Researcher: A methionine, long and greasy, sits between two valines on a strand of our target, a bacterial CARDB domain-containing protein. The binder is a nanobody.

The target sequence is: MDTRTGLGWGGKLGHNGTASVSVTNIGGVPATAKAVVVNATVTEPTAAGYITVWPSNAPQPTASNLNFVPGQTVPNLVMVKVGTDGRVKIYNAAGQVHVVFDVVGYFE

The starting design is: EVQLVESGGGLVQAGGSLRLSCVASGITFSDNMNAWYRQPPGNERDWVATIFGGQTLDADSVKGRFTVSRDNAKNTLYLQMNSLEPEDTATYYCWDQDTQIWGQGTLVTVSS

In silico complex, binder last:
């Protein structure tokens, strides 16, 4: 999933923006997966900030998964439980960012 | 107050073994997603292994040598480290996903 090409959701994720992303039944991840390990990459951030990733059916946590500064490409490994609908949520705290998810593992 | 406390680190010769422990208080480990990370001297913190629901995943660099396990009765996460190499020298940290809390770390030094 890559916001730079409009795959997943279109365009950059804006200030205080939240997106819901499917992480099961895609890229070899089965519908029964209960957690995923993703390599999350932020590209082209316009401000210093952070993103947070959490299960779709849970309240947003206060901790960040990936911090960034303007113009930085930043990868980080994120381990997250999958929401009951097979989705996770992403929040962007500042400016605008592209987010790329590459699922590298899962738990059933 | 939630705390994670690692122990079992120390100095070991290459080819040796160590078992690390992480005891939790203020939370119960059963059904949680828990992991070990390590930070080599002068480097970023790297993922080592994760346990969730009785299933485990390992980083490629430790696959076949390290085993993560959990004893829910003792509220303790373990990392069994075998066939240690000098490149395994690092401070090892216990992590809990739900609270996103880290332990203080335990230093492992592998000498050649």
């Amino acid at each position: 999933m890559d916001t730079r090409t409009g795959l997943g959701w279109g365009g950059k994720l804006g200030h205080n923006g939240t997106a819901s992303v499917s992480v099961t039944n895609i890229g070899g991840v089965p519908a029964t997966a209960k957690a995923v390990v993703v390599n999350a990459t932020v590209t082209e951030p316009t401000a210093a900030g952070y993103i947070t990733v959490w299960p779709s059916n849970a309240p947003q946590p206060t901790a960040s998964n990936l911090n960034f500064v303007p113009g930085q490409t930043v990868p980080n490994l994120v381990m997250v439980k999958v929401g009951t609908d097979g989705r996770v949520k992403i929040y962007n705290a500042a400016g605008q960012v592209h987010v790329v998810f590459d699922v590298v593992g899962y738990f059933e | 107050e939630v705390q994670l406390v690692e122990s079992g680190g120390g100095l070991v010769q290459a080819g040796g073994s160590l078992r690390l422990s992480c005891v939790a208080s203020g939370i119960t480990f059963s059904d949680n997603m828990n992991a070990w990370y390590r930070q080599p001297p002068g480097n970023e913190r790297d993922w080592v292994a994760t346990i969730f629901g009785g299933q485990t995943l390992d980083a490629d660099s430790v696959k076949g040598r390290f085993t993560v396990s959990r004893d829910n009765a003792k509220n303790t996460l373990y990392l069994q480290m075998n066939s240690l190499e000098p490149e395994d020298t690092a401070t090892y940290y216990c992590w809990d996903q739900d609270t996103q809390i880290w332990g203080q770390g335990t230093l492992v030094t592998v000498s050649s």

Modeller: All structures and binding effects here are computed, not measured. Numbering runs sequentially along each chain, without an antibody scheme. Each mutant is compared with the working design, the best so far. The starting design has no reliable pose on the target.

Researcher: Does Phe52→Ala in the binder's CDR2 bind more tightly or more loosely?

Modeller: More loosely, by prediction. It trims an aromatic ring to a methyl group, but neither version docks convincingly, so contacts cannot explain the drop. Phe52 stays.

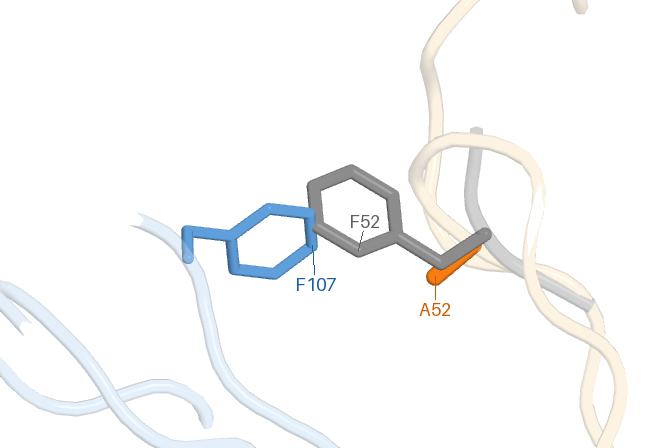
Phe52→Ala near target Phe107, with the old binder laid onto the new pose; close-ups show old side chains gray, new ones orange and target residues blue. Each close-up shows one of several predicted models, with close polar atoms joined by dashes; only those that persist from model to model count as bonds in the text.

Researcher: Should Asp31→Gly + Thr50→Asn + Phe52→His + Leu57→Arg bind worse?

Modeller: Yes, it is expected to bind worse. CDR1 loses a charge and CDR2 trades two hydrophobic side chains for polar ones. There is still no dependable pose to interpret, and the starting design stands.

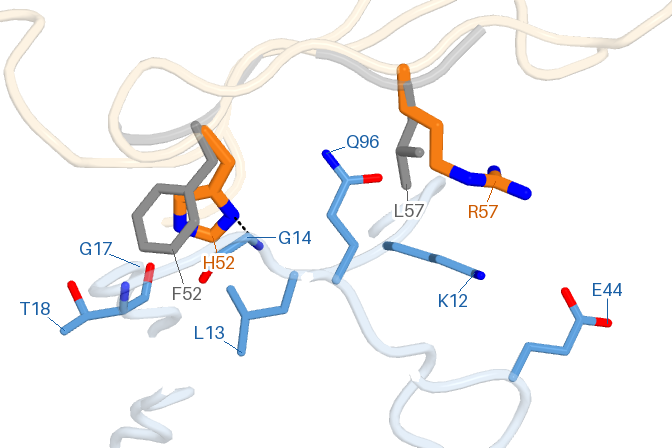
Phe52→His and Leu57→Arg, with the old binder laid onto the new pose, near target Lys12, Leu13, Glu44 and Gln96.

Researcher: What is the verdict on Thr50→Asn + Thr56→Asn + Trp95→Tyr + Asp98→Glu?

Modeller: Looser in the model. These fairly conservative changes in CDR2 and CDR3 leave the placement unresolved, so the cause is unclear. None is kept.

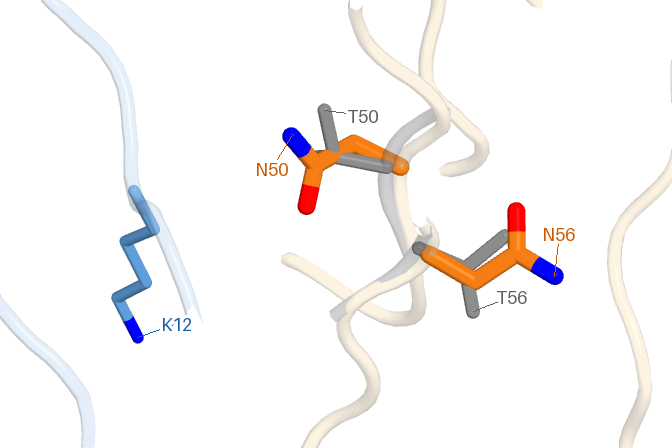
Thr50→Asn and Thr56→Asn near target Lys12, with the old binder laid onto the new pose.

Researcher: Is Asn32→His + Met33→Leu likely to harm binding?

Modeller: No, it is predicted to help, and a credible pose appears. In CDR1, Leu33 rests against target Met79, while His32 only grazes target Lys81. A branched hydrophobic side chain plausibly suits the methionine, though the two substitutions share the credit. This becomes the working design.

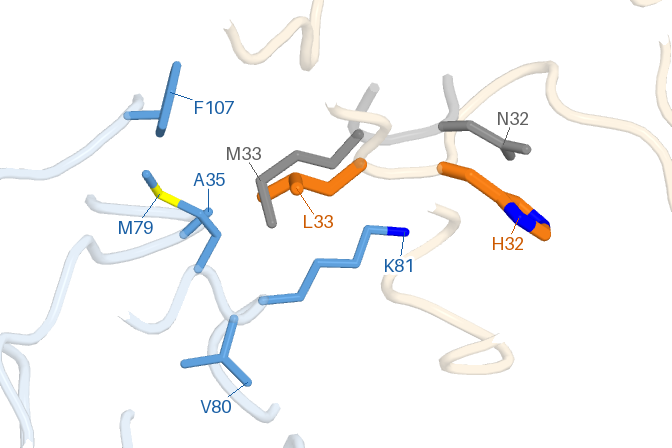
Met33→Leu and Asn32→His beside target Ala35, Met79, Val80, Lys81 and Phe107.

Researcher: Does Ser30→Glu + Thr50→Asp + Asp58→Tyr + Gln100→Ala compromise binding?

Modeller: No, it strengthens predicted binding, and the pose shifts. In CDR2, position 50 moves from target Phe107 to Met79. In CDR3, Gln100 touched target Pro61 and hydrogen-bonded to the Val53 backbone; the smaller Ala100 sits against target Pro59. Positions 30 and 58 make no lasting contact before or after.

Elsewhere, binder Leu33 gains target Val80, and framework Tyr37 meets target Ala63 and hydrogen-bonds to Asn65. Binder Trp47 leaves target Leu77 and Met79, and binder Phe52 leaves target Lys34. The new seating may explain the gain, and all four are carried forward.

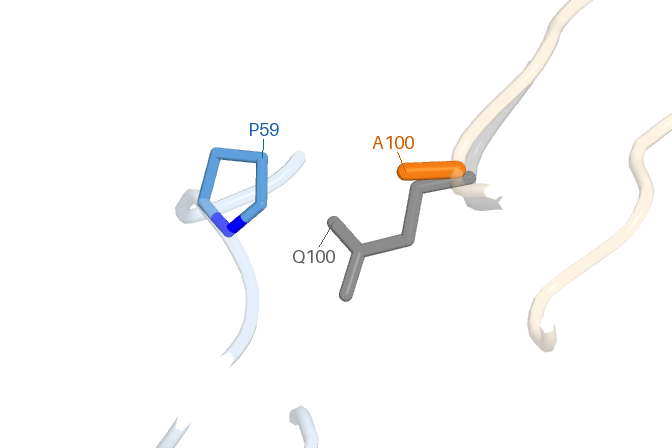
Gln100→Ala beside target Pro59, with the old binder laid onto the new pose.

Researcher: Is Asp50→Leu + Phe52→Asp + Leu57→Tyr + Gln97→Tyr tighter or looser?

Modeller: Far looser by prediction, with no reliable pose. Binder Asp50, Phe52 and Leu57 all touched target Met79, and Phe52 also covered Ala35, Lys81 and Phe107. In CDR3, Gln97 lay against target Pro55, Val80 and Lys81, hydrogen-bonding to the Lys81 backbone. Putting a charge on a greasy patch or losing that amide could each be costly. All four are dropped.

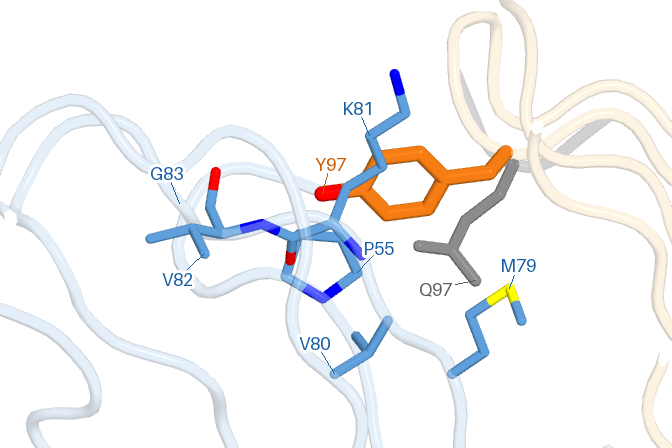
Gln97→Tyr near target Pro55 and Met79 to Gly83, with the mutant laid onto the earlier pose.

Researcher: Should we expect worse binding from Asp50→Val + Phe52→Tyr?

Modeller: Yes, far worse, and the model can no longer place the binder. Both positions bordered target Met79. Valine is hydrophobic but cannot hydrogen-bond through its side chain, while tyrosine keeps the ring and adds a hydroxyl. This pair cannot separate their effects, and it is set aside.

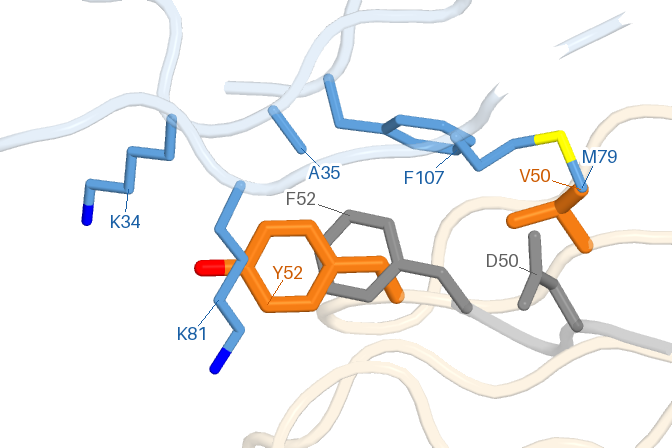
Phe52→Tyr and Asp50→Val with target Lys34, Ala35, Met79, Lys81 and Phe107.

Researcher: And Leu33→Met + Asp98→Tyr: tighter, looser or the same?

Modeller: Much looser in the prediction, without a settled pose. Binder Leu33 lay across target Met79, Val80 and Lys81, and Asp98 in CDR3 formed a salt bridge with that lysine. Tyrosine cannot supply the charge, and flexible methionine may fit less snugly. Leu33 and Asp98 remain.

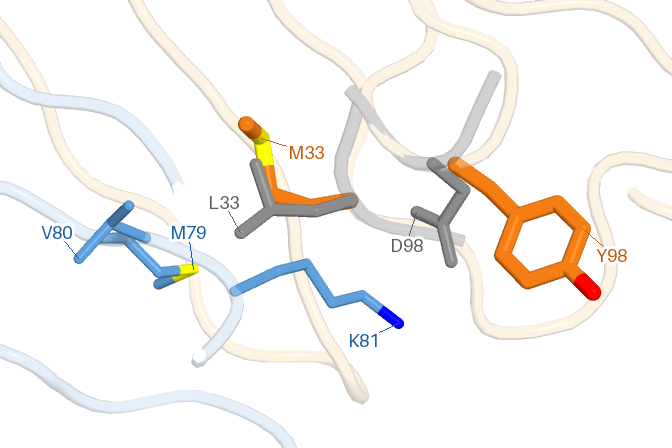
Leu33→Met and Asp98→Tyr near target Met79, Val80 and Lys81, with the mutant laid onto the earlier pose.

Researcher: Is Asp31→Thr + Phe52→Tyr + Leu57→Gln + Gln97→Glu likely to be harmful?

Modeller: Yes, very harmful by prediction, and the docking becomes uncertain. The binder's Asp31 backbone hydrogen-bonded to target Lys81, Phe52 covered the patch around Met79, and Leu57 touched Leu77 and Met79. Glutamine at 57 is less hydrophobic, and glutamate at 97 lacks the amide hydrogens a backbone carbonyl would need. Either might contribute. The working design is unchanged.

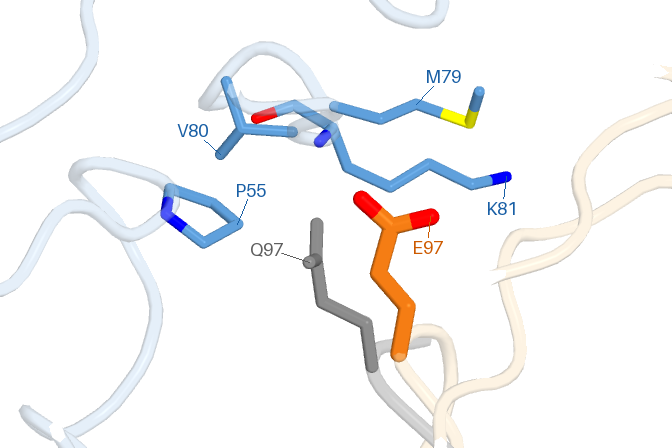
Gln97→Glu near target Pro55, Met79, Val80 and Lys81, with the mutant laid onto the earlier pose.

Researcher: Tell me if Asp31→Phe + Leu33→Pro compromises binding.

Modeller: It does, severely, in the model. No trustworthy pose remains, so neither binder Asp31's bond to target Lys81 nor Leu33's cover of Met79 to Lys81 has a clear replacement. Proline offers less reach and could distort CDR1, though the bulky phenylalanine may also matter. Neither is kept.

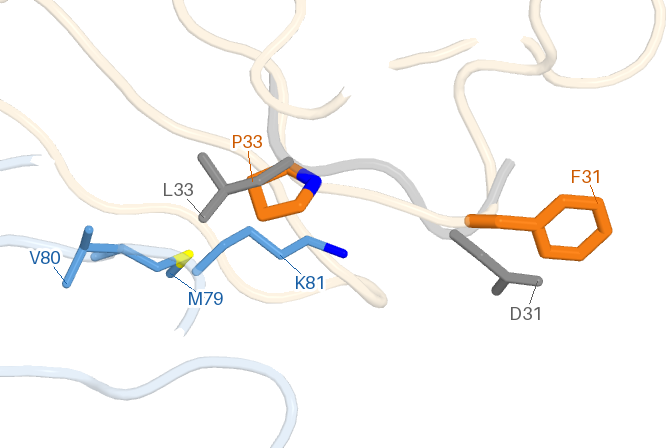
Leu33→Pro and Asp31→Phe near target Met79, Val80 and Lys81, with the mutant laid onto the earlier pose.

Researcher: Does Asp31→Pro alone bind more tightly or more loosely?

Modeller: Far more loosely, the prediction says, again with no firm pose. Binder Asp31 contacted target Lys81 through its backbone. Proline restricts backbone angles and removes the negative charge, so an altered CDR1 shape is one plausible cause. Asp31 stays.

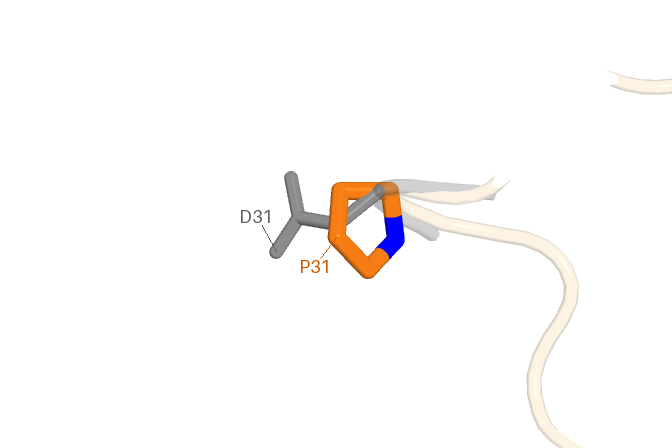
Asp31→Pro, with the mutant laid onto the earlier pose and no target residue close enough to draw.

Researcher: Should Asn34→Leu bind worse than the working design?

Modeller: No, it is predicted to bind better, although neither side chain at this CDR1 position steadily touches the target. Binder Gln97 gains a hydrogen bond to the backbone of target Met79, while Asp31 loses its bond to Lys81, which therefore seems dispensable. Leucine may act indirectly by adjusting how the loops sit. It joins the working design.

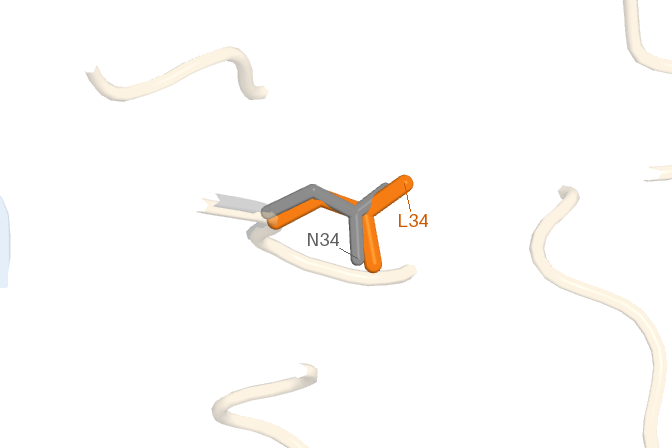
Asn34→Leu, with no target residue close enough to draw.

Researcher: What is your verdict on Gln97→Tyr + Ala100→Leu?

Modeller: Much looser as modelled, with the pose no longer secure. Binder Gln97 was hydrogen-bonded to the target backbone at both Met79 and Lys81, an arrangement a tyrosine ring is unlikely to copy. Leucine may also crowd target Pro59, where Ala100 fitted. Both are dropped.

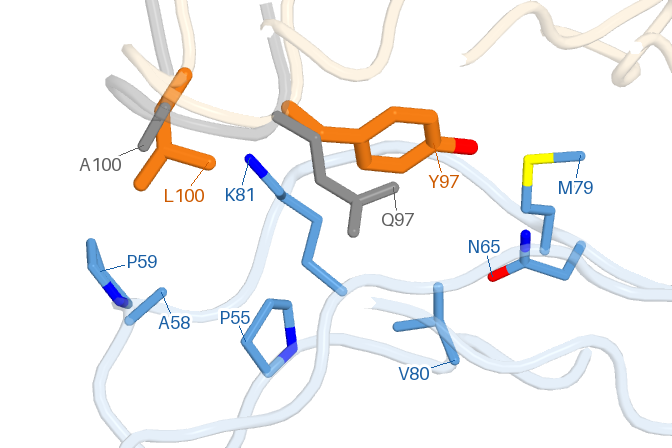
Gln97→Tyr and Ala100→Leu with target Pro55, Pro59, Asn65 and Met79 to Lys81.

Researcher: Is Leu33→Tyr likely to hurt?

Modeller: Yes, the predicted loss is large, and the binder has no convincing placement. This single change replaces the leucine lying over target Met79, Val80 and Lys81 with a longer, rigid ring. I infer that the spot needs a particular shape as well as hydrophobic surface. Leu33 is retained.

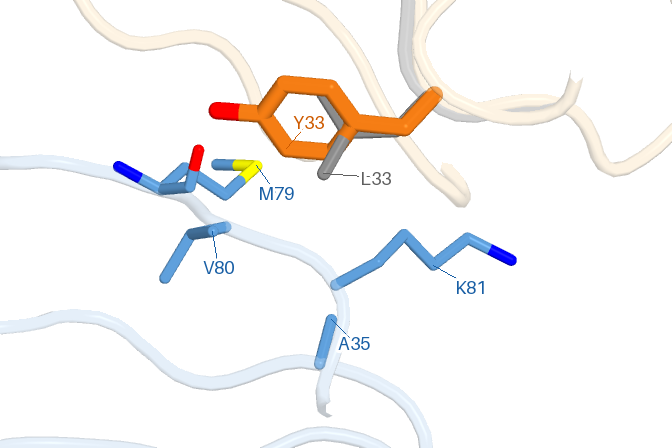
Leu33→Tyr near target Ala35, Met79, Val80 and Lys81, with the mutant laid onto the earlier pose.

Researcher: Does Phe29→Leu + Thr99→Asp compromise binding?

Modeller: No, computed binding improves. Neither position, in CDR1 and CDR3 respectively, holds a steady target contact before or after, and binder Phe52 stops touching target Lys81. The contacts do not explain the gain. Both enter the working design.

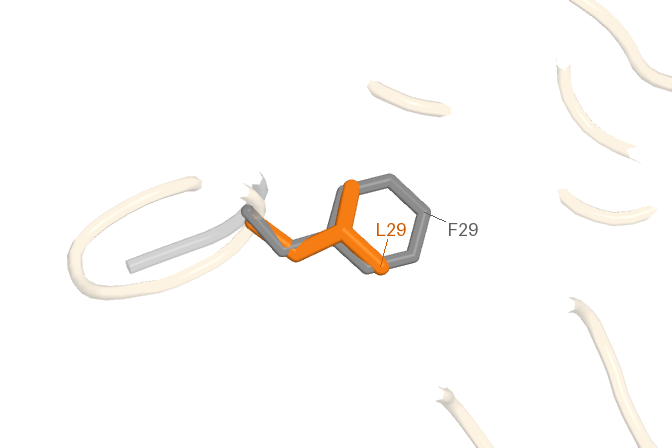
Phe29→Leu, with no target residue close enough to draw.

Researcher: Is Gln97→Leu + Asp98→Gln tighter or looser?

Modeller: Far looser by prediction, leaving no dependable pose. Leucine's side chain cannot make binder Gln97's hydrogen bonds to the target backbone, and neutral glutamine cannot replace Asp98's salt bridge with target Lys81. Removing both polar anchors probably explains it, in unknown shares. Neither is carried forward.

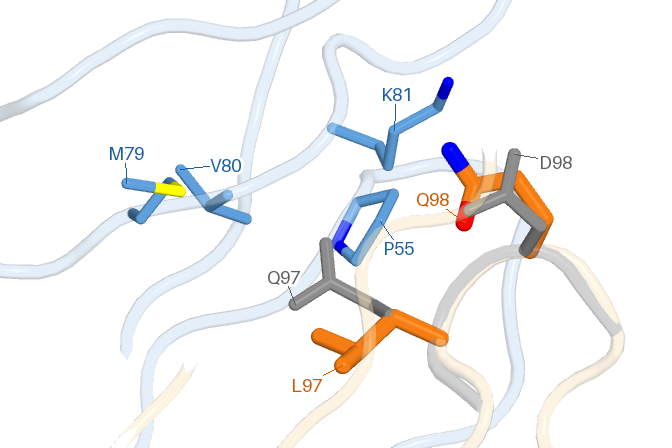
Gln97→Leu and Asp98→Gln near target Pro55, Met79, Val80 and Lys81, with the mutant laid onto the earlier pose.

Researcher: Should Asp50→Thr + Ala100→Gln bind worse?

Modeller: Yes, far worse in the model. Both restore starting residues, and the pose shifts. Binder Thr50 touches target Phe107 as well as Met79, and Gln100 sits on Pro61 instead of Pro59. Binder Trp47 regains target Leu77 and Met79, and Asp31 its bond to Lys81. However, framework Tyr37 and Arg45 lose target Ala63, and framework Glu44 loses target Tyr50.

This suggests that Asp50, Ala100 or both support the more favorable seating, so they stay.

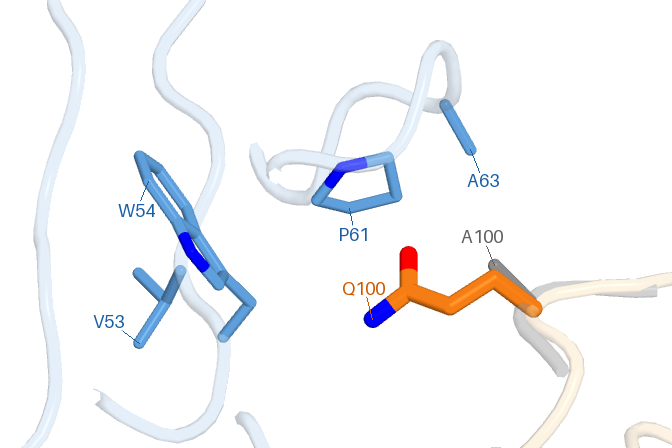
Ala100→Gln near target Val53, Trp54, Pro61 and Ala63, with the old binder laid onto the new pose.

Researcher: What is the verdict on Phe52→Tyr + Leu57→Ile?

Modeller: Tighter, by prediction. Binder Tyr52 keeps the ring's contacts with target Ala35, Met79 and Phe107 and adds a hydrogen bond to Lys81. Ile57 keeps target Leu77 and Met79 and adds Val78, while binder Asp50 gains a hydrogen bond to the Met79 backbone. The earlier losses involving Tyr52 may therefore reflect its companion substitutions or the different background. Both changes are kept.

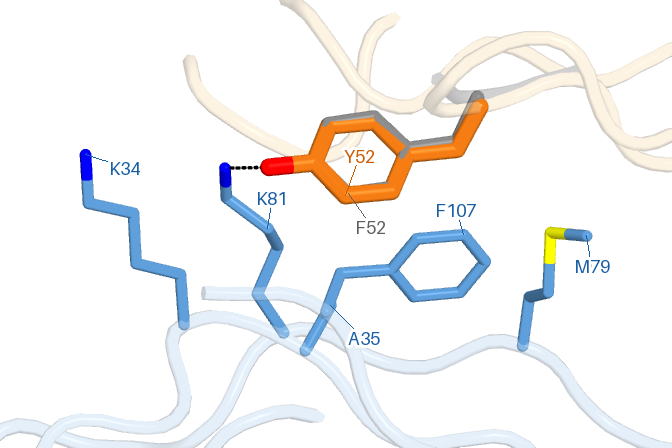
Phe52→Tyr with target Lys34, Ala35, Met79, Lys81 and Phe107.

Researcher: Which design is best overall?

Modeller: That last mutant, which has a confidently modelled interface and is predicted to bind far better than the start.

Its sequence is: EVQLVESGGGLVQAGGSLRLSCVASGITLEDHLLAWYRQPPGNERDWVADIYGGQTIYADSVKGRFTVSRDNAKNTLYLQMNSLEPEDTATYYCWDQDDAIWGQGTLVTVSS

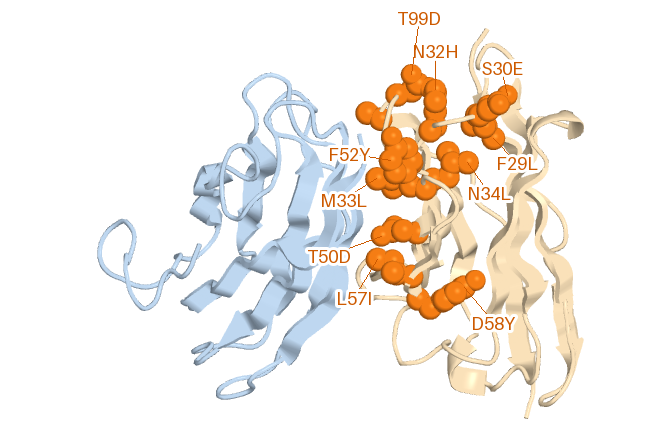
The whole final complex, with the target pale blue, the binder pale orange and side chains that differ from the start as orange spheres.

Researcher: What does this target want from a binder?

Modeller: The predictions favor hydrophobic cover around target Met79, with polar groups meeting its strand. The cover comes from leucine at binder position 33, an aromatic ring at 52 and a branched aliphatic residue at 57. Asp50 and Gln97 hydrogen-bond to the strand's backbone, while Asp98 and Tyr52 engage target Lys81.

Nearby, the binder's small Ala100 and its Trp95 meet target Pro59 and Pro61. The framework contributes too: Tyr37, Arg45 and Trp102 lie against target Ala63, the Arg45 and Trp47 backbones pair with target Ser64, and Tyr37 and Asp46 hydrogen-bond to target Asn65 and Asn67. Leucine at binder position 34 helps without direct contact.

The clearest things to avoid are tyrosine at 33 and proline at 31, each a large predicted loss alone. The predictions also disfavor replacing Asp50, Gln97 or Asp98, or enlarging Ala100, though that evidence comes only from combined substitutions.